# Designing an antibody against a Zymoseptoria Ecp2-like protein

One lysine stands out at this site on the Ecp2 effector protein-like domain-containing protein from Zymoseptoria. It projects from a helix and meets both chains of the starting antibody Fv. All structures and binding outcomes here are computed predictions, not assay measurements.

Target: MHFTQITALVALLSASAMGVALPEDGGDAPKGQAPHTGSDTGHNNCGPSTINPATGNGPKPEYNDCHTLAQNIGRADKSYRIRGDKGPRQIGYFGTCQFTATVQRPQQAWLGCNDVEDLIGSSLKQWDQFPNGCGGTILTGNGGEVPCDNVKDGGPVTVYWSLSYYHQGN

Starting design: VH: QVQLVQSGAEVKKPGASVKVSCKAFGYTFTNYYIHWVRQAPGQGLEWVGWISPYNGNTNYAQKFQGRVTMTRDTSISTAYMELSRLRSDDTAVYYCARSWLRNSKLDIWGQGTMVTVSS VL: DIQMTQSPSSVSASVGDRVTIACRASESISYFLNWYQQRPGKAPQLLIYAASRLQSGVPSRFSGSGSGTDFTLTINSLQPEDFATYYCQQDFRTPLTFGGGTKLEIK

Predicted complex (target, then binder):
Amino acid sequence: MHFTQITALVALLSASAMGVALPEDGGDAPKGQAPHTGSDTGHNNCGPSTINPATGNGPKPEYNDCHTLAQNIGRADKSYRIRGDKGPRQIGYFGTCQFTATVQRPQQAWLGCNDVEDLIGSSLKQWDQFPNGCGGTILTGNGGEVPCDNVKDGGPVTVYWSLSYYHQGN
Amino acid sequence: QVQLVQSGAEVKKPGASVKVSCKAFGYTFTNYYIHWVRQAPGQGLEWVGWISPYNGNTNYAQKFQGRVTMTRDTSISTAYMELSRLRSDDTAVYYCARSWLRNSKLDIWGQGTMVTVSS
Amino acid sequence: DIQMTQSPSSVSASVGDRVTIACRASESISYFLNWYQQRPGKAPQLLIYAASRLQSGVPSRFSGSGSGTDFTLTINSLQPEDFATYYCQQDFRTPLTFGGGTKLEIK
Repeated sequence: MHFTQITALVALLSASAMGVALPEDGGDAPKGQAPHTGSDTGHNNCGPSTINPATGNGPKPEYNDCHTLAQNIGRADKSYRIRGDKGPRQIGYFGTCQFTATVQRPQQAWLGCNDVEDLIGSSLKQWDQFPNGCGGTILTGNGGEVPCDNVKDGGPVTVYWSLSYYHQGN
Repeated sequence: QVQLVQSGAEVKKPGASVKVSCKAFGYTFTNYYIHWVRQAPGQGLEWVGWISPYNGNTNYAQKFQGRVTMTRDTSISTAYMELSRLRSDDTAVYYCARSWLRNSKLDIWGQGTMVTVSS
Repeated sequence: DIQMTQSPSSVSASVGDRVTIACRASESISYFLNWYQQRPGKAPQLLIYAASRLQSGVPSRFSGSGSGTDFTLTINSLQPEDFATYYCQQDFRTPLTFGGGTKLEIK
């Protein structure tokens, strides 16, 4: 039995519940860079990521909320500029699920909307493996490190990302 | 009932093009990726690429770059794969299959479309 | 590209037997491995995802295990309808790639 994500439910909610990325300090991705091989026409600025379960205090985001977030972000048709001097950036949220990213100061990186879709997707696939936790560990989300296109010259920049619980009304 | 229904068998000459259709039933077409996978007679499965029906973005295997075009018509919930400059080693059954993310399991498959390229 | 290698390429077995099929990835793919069954003349069907999770409607005699580079599909108490070809497939990254297949023949 599949739980169908209802796009109409998203449309009936407030704009803040849609989970589209917040207004950003951003610009175009670097010219001529293509982190993917092939004919992918999406926004892909990053290579392979680590995927690490998060543990700690607080609830785990709902699986279906994170699935909807991945779809919403994957449709955004943009890259996000991640600036280390601005602190962690919330790329988006939906329901109980949020995605944030940062880099070390003073670095800046491009993070494509389809990279974020993939990172959330990989987290969900890992959670499919461990639906009840892992060896008594309570999971509060996921995170990881992914090399992404540098906004400046100098080779890839490590982006630190997190998929975690978002309490609406904060 | 969730299913993918493909167009009928095709016989083509080398150098021609073929366009295979894949119509979705029983789910919201734009919420899932459509992958194309082919299987030459007596051989294994080979991934051709995917299309997002939501925005039309595609990703093709390098082997098919320049010869394959994937499109969709959201008004009739149908994805298409067109392969040009056909050669005899393109003879295969072409399947469409869906996934909820572009890198995830293929949970529903079409019945397949036999494409025969005879020299 | 991630190469997927299956072994054996074919196996003959009797109804009631236990059959094990191996799949090896050319690099670590964590748990991002799926198994498909293809009966003669039919489209593939998803059996196992995330290395070990049974797809809805799949009999419990099927099981999967492994992580990293080495994965196994096991069929306990083989039934006549299990006569098919089995494929592993990684969904870690594009291009998605399949193993060469294992044809299961009933003696």

Binder residues are labelled heavy or light and numbered sequentially along each chain. Each mutant is built from, and compared with, the best design so far, called the incumbent.

## Heavy p.Trp100Tyr and p.Ser104Asp

In CDR-H3, heavy Trp100 rests against target His67 and Leu124, while heavy Ser104 grazes target Lys125. Do tyrosine and aspartate, respectively, make the binder less effective?

Result: No, it is predicted to be more effective, and both substitutions carry forward.

Heavy Tyr100 keeps target His67 and trades Leu124 for packing and hydrogen bonding with Gln71. Heavy Leu101 shifts from target Gly121 to Ala70, Gln71 and Glu117, while heavy Asp104 only brushes target His67 and Lys125. A smaller ring with a hydroxyl may suit this partly polar surface, though neither substitution is tested alone.

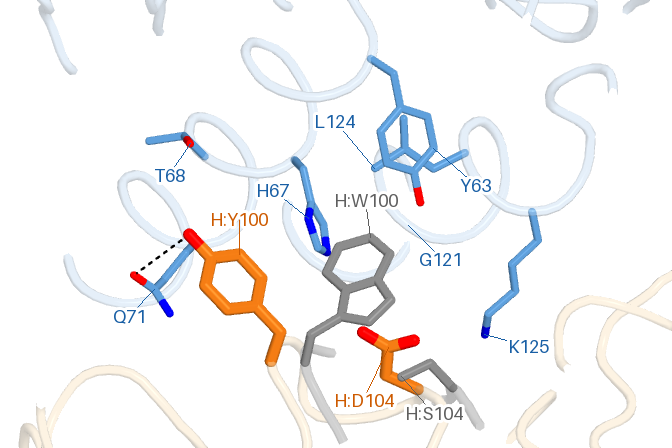
Heavy p.Trp100Tyr and p.Ser104Asp, old side chains gray and new ones orange, with target residues including His67, Gln71, Leu124 and Lys125 in blue. In every panel, a dashed line is a polar contact in that particular model; the discussion ignores those that don't recur across predictions.

## Heavy p.Asn31Ser and p.Tyr33Arg

In CDR-H1, heavy Asn31 hydrogen-bonds to target Arg75 and, through its backbone, Gln71. Heavy Tyr33 packs and hydrogen-bonds with target Glu117. Do serine and arginine raise, lower or preserve binding?

Result: They lower predicted binding sharply, and the incumbent stays.

The mutant has no reliable pose. Arginine looks like a natural partner for glutamate, but it may not replace the fit of the tyrosine ring, and serine may fall short of target Arg75.

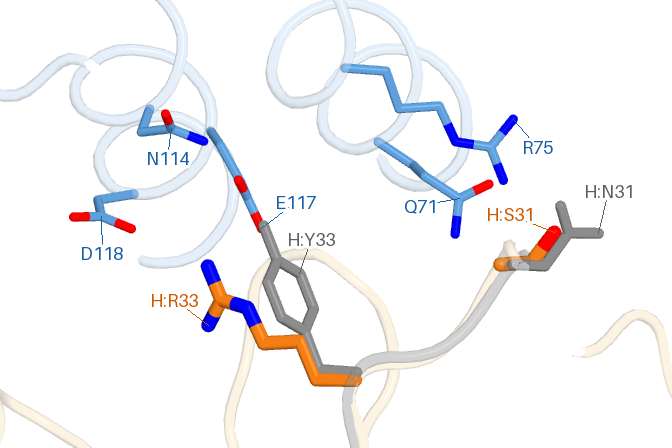
Heavy p.Asn31Ser and p.Tyr33Arg, overlaid on the earlier pose near target Gln71, Arg75 and Glu117.

## Light p.Arg53Gln and p.Phe92Leu

Light Arg53 in CDR-L2 hydrogen-bonds to the backbones of target Trp127 and Asp128 and leans on the latter. Light Phe92 in CDR-L3 makes no lasting target contact. Does binding get worse or better with glutamine and leucine?

Result: Most likely better, by prediction. This mutant becomes the incumbent.

Light Gln53 keeps only the interactions with target Asp128, and light Ala50 stops packing against target Lys125. These contacts do not explain the gain.

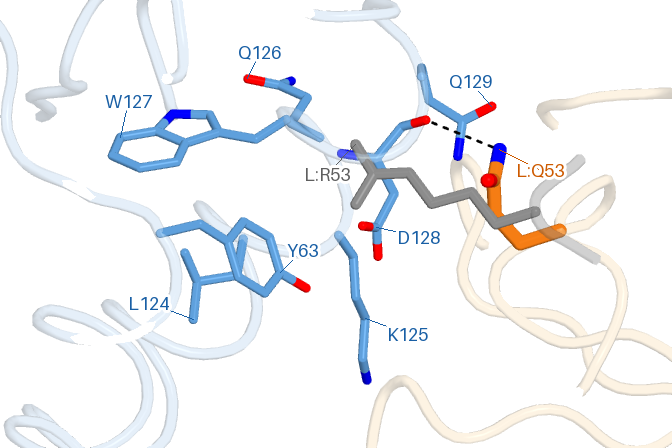
Light p.Arg53Gln near target Lys125, Trp127, Asp128 and Gln129.

## Heavy p.Asn31Ser and p.Arg102Ala

Heavy Asn31 engages target Gln71 and Arg75. Heavy Arg102 in CDR-H3 forms salt bridges with target Asp40 and Asp118 and hydrogen bonds with Asn44, Asn114 and Glu117. Do serine and alanine leave the binder less effective?

Result: Yes, it is predicted to be far less effective, so neither is kept.

No trustworthy pose emerges. Alanine cannot bridge the target's aspartates, a plausible cause, although the serine may contribute.

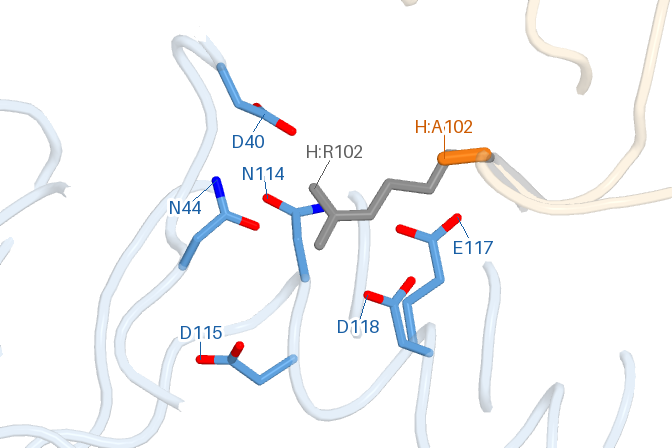
Heavy p.Arg102Ala, overlaid on the earlier pose among target Asp40, Asn44, Asn114 and Asp118.

## Heavy p.Tyr33Arg and p.Thr58Asn

Heavy Tyr33 holds target Glu117, while the backbone of heavy Thr58 in CDR-H2 hydrogen-bonds to target Thr41. Is binding raised, lowered or preserved by arginine and asparagine?

Result: Computed binding is greatly lowered, and the incumbent stands.

The binder adopts a different pose, in which neither new residue touches the target consistently. Arginine at heavy position 33 again accompanies a large loss, which casts suspicion on it without isolating it.

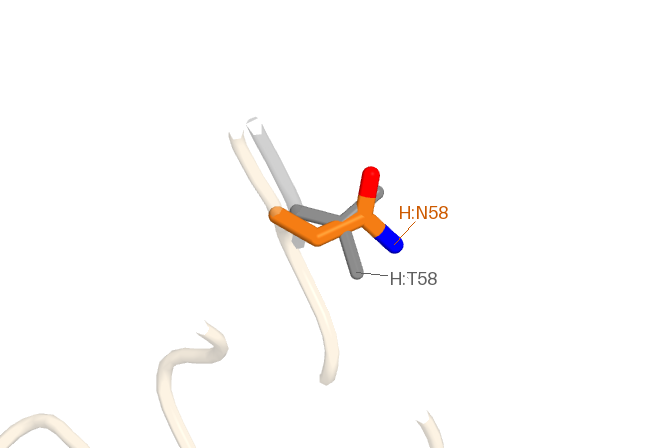
Heavy p.Thr58Asn, with the old binder overlaid on the new pose and no target residue near enough to draw.

## Heavy p.Asn31Gln and p.Tyr33Thr

Heavy Asn31 meets target Gln71 and Arg75, and heavy Tyr33 meets target Glu117. Is binding worse or better with glutamine and threonine?

Result: Most likely much worse, as modelled. Both are discarded.

The pose is uncertain. The amide and hydroxyl groups survive but at different distances from the backbone, suggesting that reach and shape matter here.

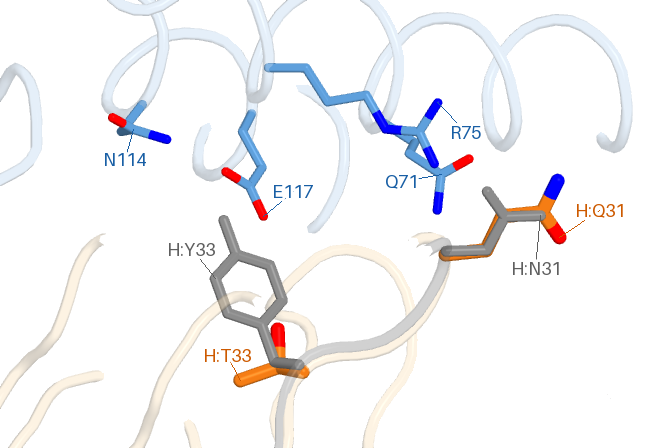
Heavy p.Asn31Gln and p.Tyr33Thr, overlaid on the earlier pose beside target Gln71, Arg75, Asn114 and Glu117.

## Heavy p.Asn57Gln and light p.Ser52Leu

Heavy Asn57 in CDR-H2 hydrogen-bonds to target Lys31, Thr41 and Asp77, and light Ser52 in CDR-L2 to target Gln129. Do glutamine and leucine render the binder less effective?

Result: Yes, far less effective in the prediction. The incumbent remains.

Heavy Gln57 retains only target Asp77, and light Leu52 just skims target Gln129. Heavy Tyr100 gains a backbone hydrogen bond to target Gln71 and heavy Leu101 reaches target His67, but these apparently cannot offset the lost polar contacts.

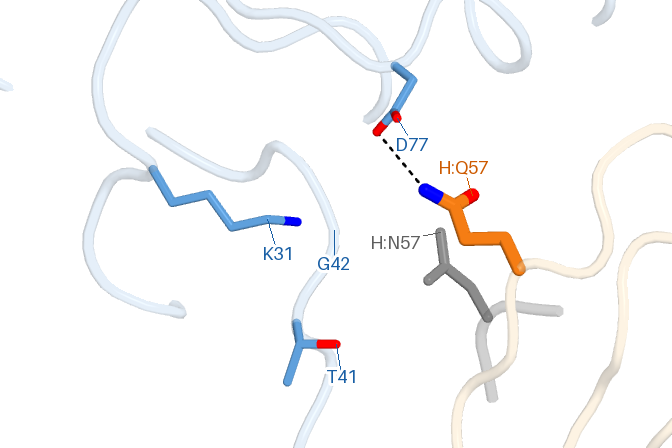
Heavy p.Asn57Gln with target Lys31, Thr41, Gly42 and Asp77.

## Heavy p.Arg102Gly and light p.Phe32Tyr

Heavy Arg102 bridges target Asp40 and Asp118, while light Phe32 in CDR-L1 lies against target Ser122 and Lys125. Will glycine and tyrosine raise, lower or preserve binding?

Result: They are expected to lower it steeply, and neither is adopted.

The binder cannot be placed with confidence. Glycine removes the charge and may loosen the loop, while the effect of the tyrosine cannot be separated out.

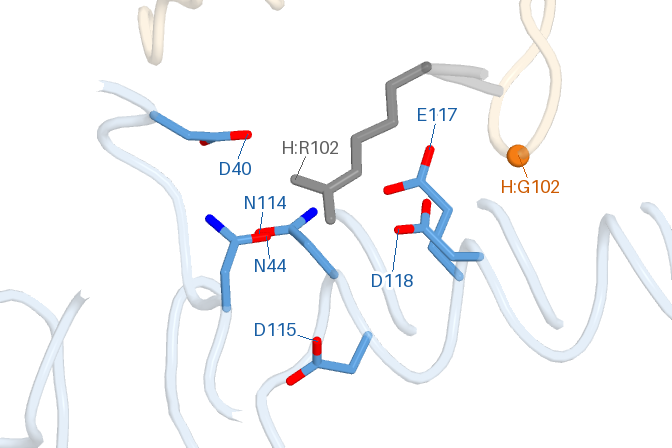
Heavy p.Arg102Gly, overlaid on the earlier pose among target Asp40, Asn44, Glu117 and Asp118.

## Heavy p.Thr30Asn and p.Leu101Val

The backbone of heavy Thr30 in CDR-H1 hydrogen-bonds to target Arg75. Heavy Leu101 in CDR-H3 nestles against target Ala70, Gln71 and Glu117. Do asparagine and valine make binding worse or better?

Result: Far worse, the prediction suggests, so the incumbent holds.

No dependable pose is found. Shorter, branched valine may underfill the space between the target's helices, but the asparagine could also be responsible.

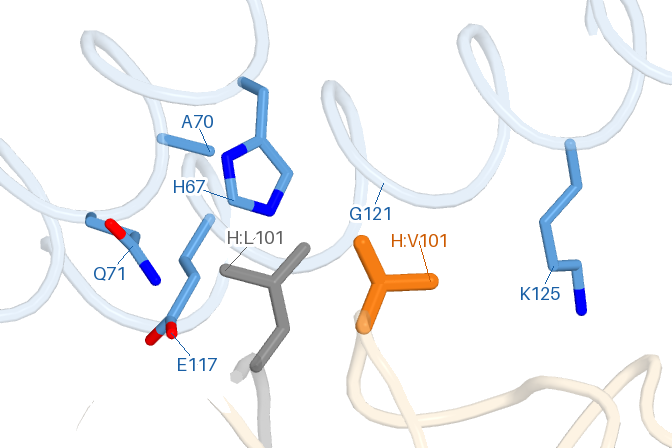
Heavy p.Leu101Val near target Ala70, Gln71, Glu117 and Gly121.

## Heavy p.Asn31Ala and p.Asn103Asp

Heavy Asn31 contacts target Gln71 and Arg75, and the backbone of heavy Asn103 in CDR-H3 hydrogen-bonds to target Lys125. Is the binder less effective with alanine and aspartate?

Result: Yes, by a wide predicted margin. Neither carries forward.

The pose is too doubtful to show whether aspartate pairs with the lysine. Alanine has no amide to offer target Arg75, which may account for part of the loss.

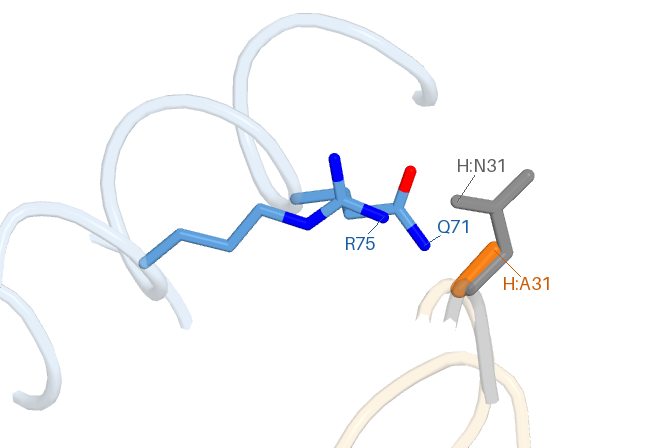
Heavy p.Asn31Ala, overlaid on the earlier pose beside target Gln71 and Arg75.

## Heavy p.Thr30Glu and p.Tyr54Val

Heavy Thr30 meets target Arg75 through its backbone, and heavy Tyr54 in CDR-H2 lies against the same arginine. Do glutamate and valine raise, lower or preserve binding?

Result: They lower modelled binding severely, leaving the incumbent in place.

Heavy Glu30 scarcely reaches target Gln71 and Arg75, though heavy Val54 still touches the arginine. Heavy Trp50 and Asn59 lose target Asp40. Heavy Thr58 swaps its backbone pairing with target Thr41 for a bond to Ser39, and heavy Arg102 adds packing against target Asp118. A shift of CDR-H2 along the target loop may underlie the loss.

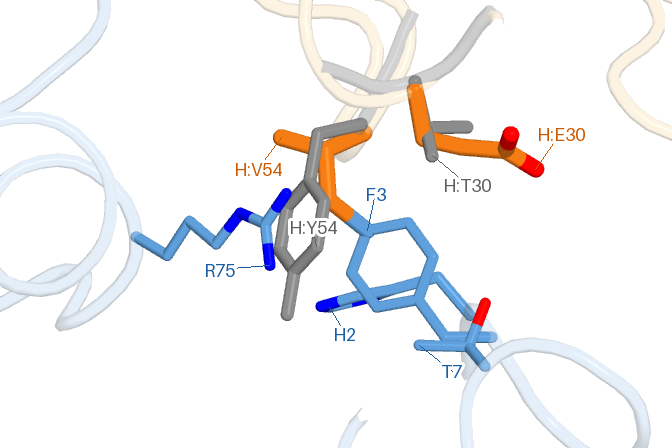
Heavy p.Tyr54Val and p.Thr30Glu, with the old binder overlaid on the new pose near target His2, Phe3, Thr7 and Arg75.

## Heavy p.Thr58Lys and light p.Ala50Tyr

Both old residues hydrogen-bond through their backbones, heavy Thr58 to target Thr41 and light Ala50 in CDR-L2 to target Gln129. Does binding get worse or better with lysine and tyrosine?

Result: Most likely far worse, as computed. The mutant is set aside.

Heavy Lys58 keeps the backbone bonds, but heavy Asn57 loses its hydrogen bond to target Thr41. Light Tyr50 leaves target Gln129, bonds to the backbones of target Lys125 and Gln126, and presses against both and Asp128. The contacts do not readily explain so large a drop.

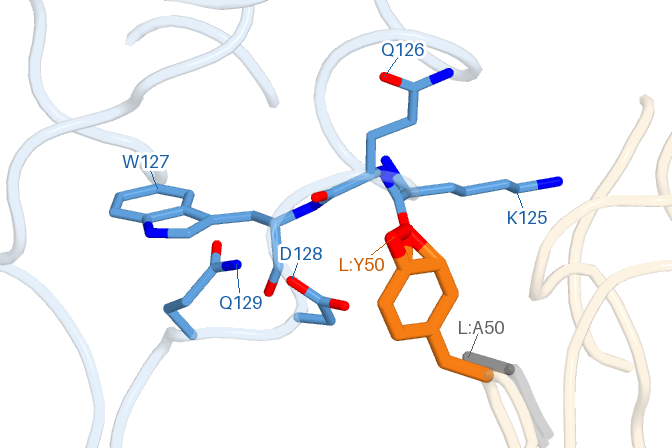
Light p.Ala50Tyr beside target Lys125 through Gln129.

## Heavy p.Asn55Trp and light p.Gln53Arg

Heavy Asn55 in CDR-H2 lightly touches target Arg75 and Asp77, and light Gln53 engages target Asp128. Do tryptophan and the restored arginine make the binder less effective?

Result: Yes, predicted binding is much weaker, and the incumbent is retained.

No convincing pose appears. Earlier designs accommodate light Arg53, so crowding by tryptophan seems the likelier cause.

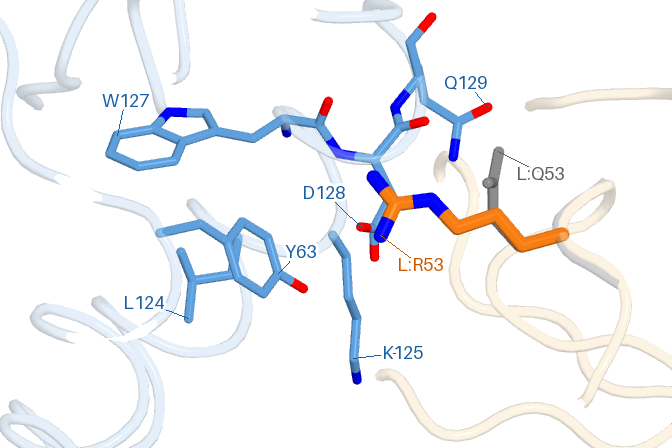
Light p.Gln53Arg, overlaid on the earlier pose near target Trp127, Asp128 and Gln129.

## Heavy p.Tyr54Arg and light p.Tyr49Phe

Heavy Tyr54 rests on target Arg75, while light Tyr49 in the framework grazes target Asp128. Is binding raised, lowered or preserved by arginine and phenylalanine?

Result: It is predicted to fall a long way, so neither is kept.

Heavy Arg54 sits against target Arg75, where the like charges probably repel. Light Phe49 only brushes target Gln129, light Ser52 loses its hydrogen bond to that residue, and heavy Leu101 loses target Gln71.

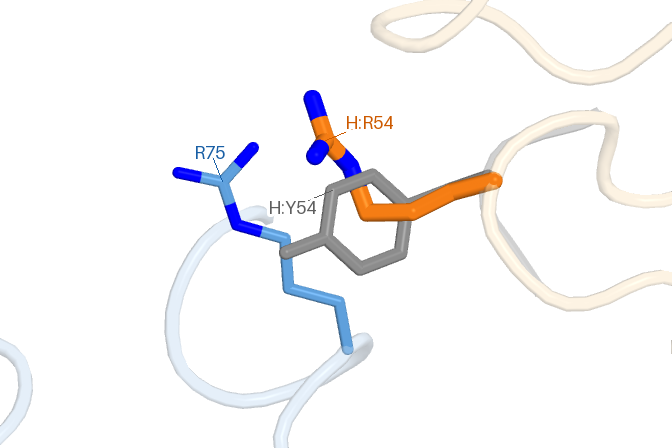
Heavy p.Tyr54Arg, with the old binder overlaid on the new pose beside target Arg75.

## What this target wants

The best design overall carries heavy p.Trp100Tyr and p.Ser104Asp with light p.Arg53Gln and p.Phe92Leu. It is predicted to bind far better than the start, with a confidently modelled interface.

Final design: VH: QVQLVQSGAEVKKPGASVKVSCKAFGYTFTNYYIHWVRQAPGQGLEWVGWISPYNGNTNYAQKFQGRVTMTRDTSISTAYMELSRLRSDDTAVYYCARSYLRNDKLDIWGQGTMVTVSS VL: DIQMTQSPSSVSASVGDRVTIACRASESISYFLNWYQQRPGKAPQLLIYAASQLQSGVPSRFSGSGSGTDFTLTINSLQPEDFATYYCQQDLRTPLTFGGGTKLEIK

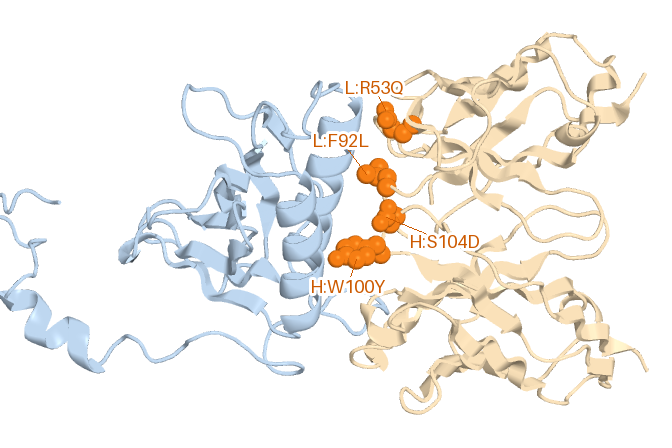
The whole final complex, target pale blue and binder pale orange, with side chains that differ from the start as orange spheres.

Because the substitutions come in pairs, preferences at single positions are inferences. In CDR-H3, the predictions favor positively charged heavy Arg102 between target Asp40 and Asp118, with heavy Tyr100 and Leu101 supplying a polar ring and an aliphatic side chain around target Gln71.

Around that core, they favor the short amides of heavy Asn31 by target Arg75 and heavy Asn57 by target Thr41, and the rings of heavy Tyr33 on target Glu117 and heavy Tyr54 on target Arg75. Heavy Thr58 pairs with the target loop through its backbone. Aromatic light Phe32 and acidic light Asp91, the latter never varied, meet target Lys125, while neutral, polar light Ser52 and Gln53 serve target Gln129 and Asp128.

The predictions argue against removing the charge of heavy Arg102, placing a positive charge beside target Arg75, changing the reach of established hydrogen-bonding side chains, and adding bulky rings at heavy position 55 or light position 50.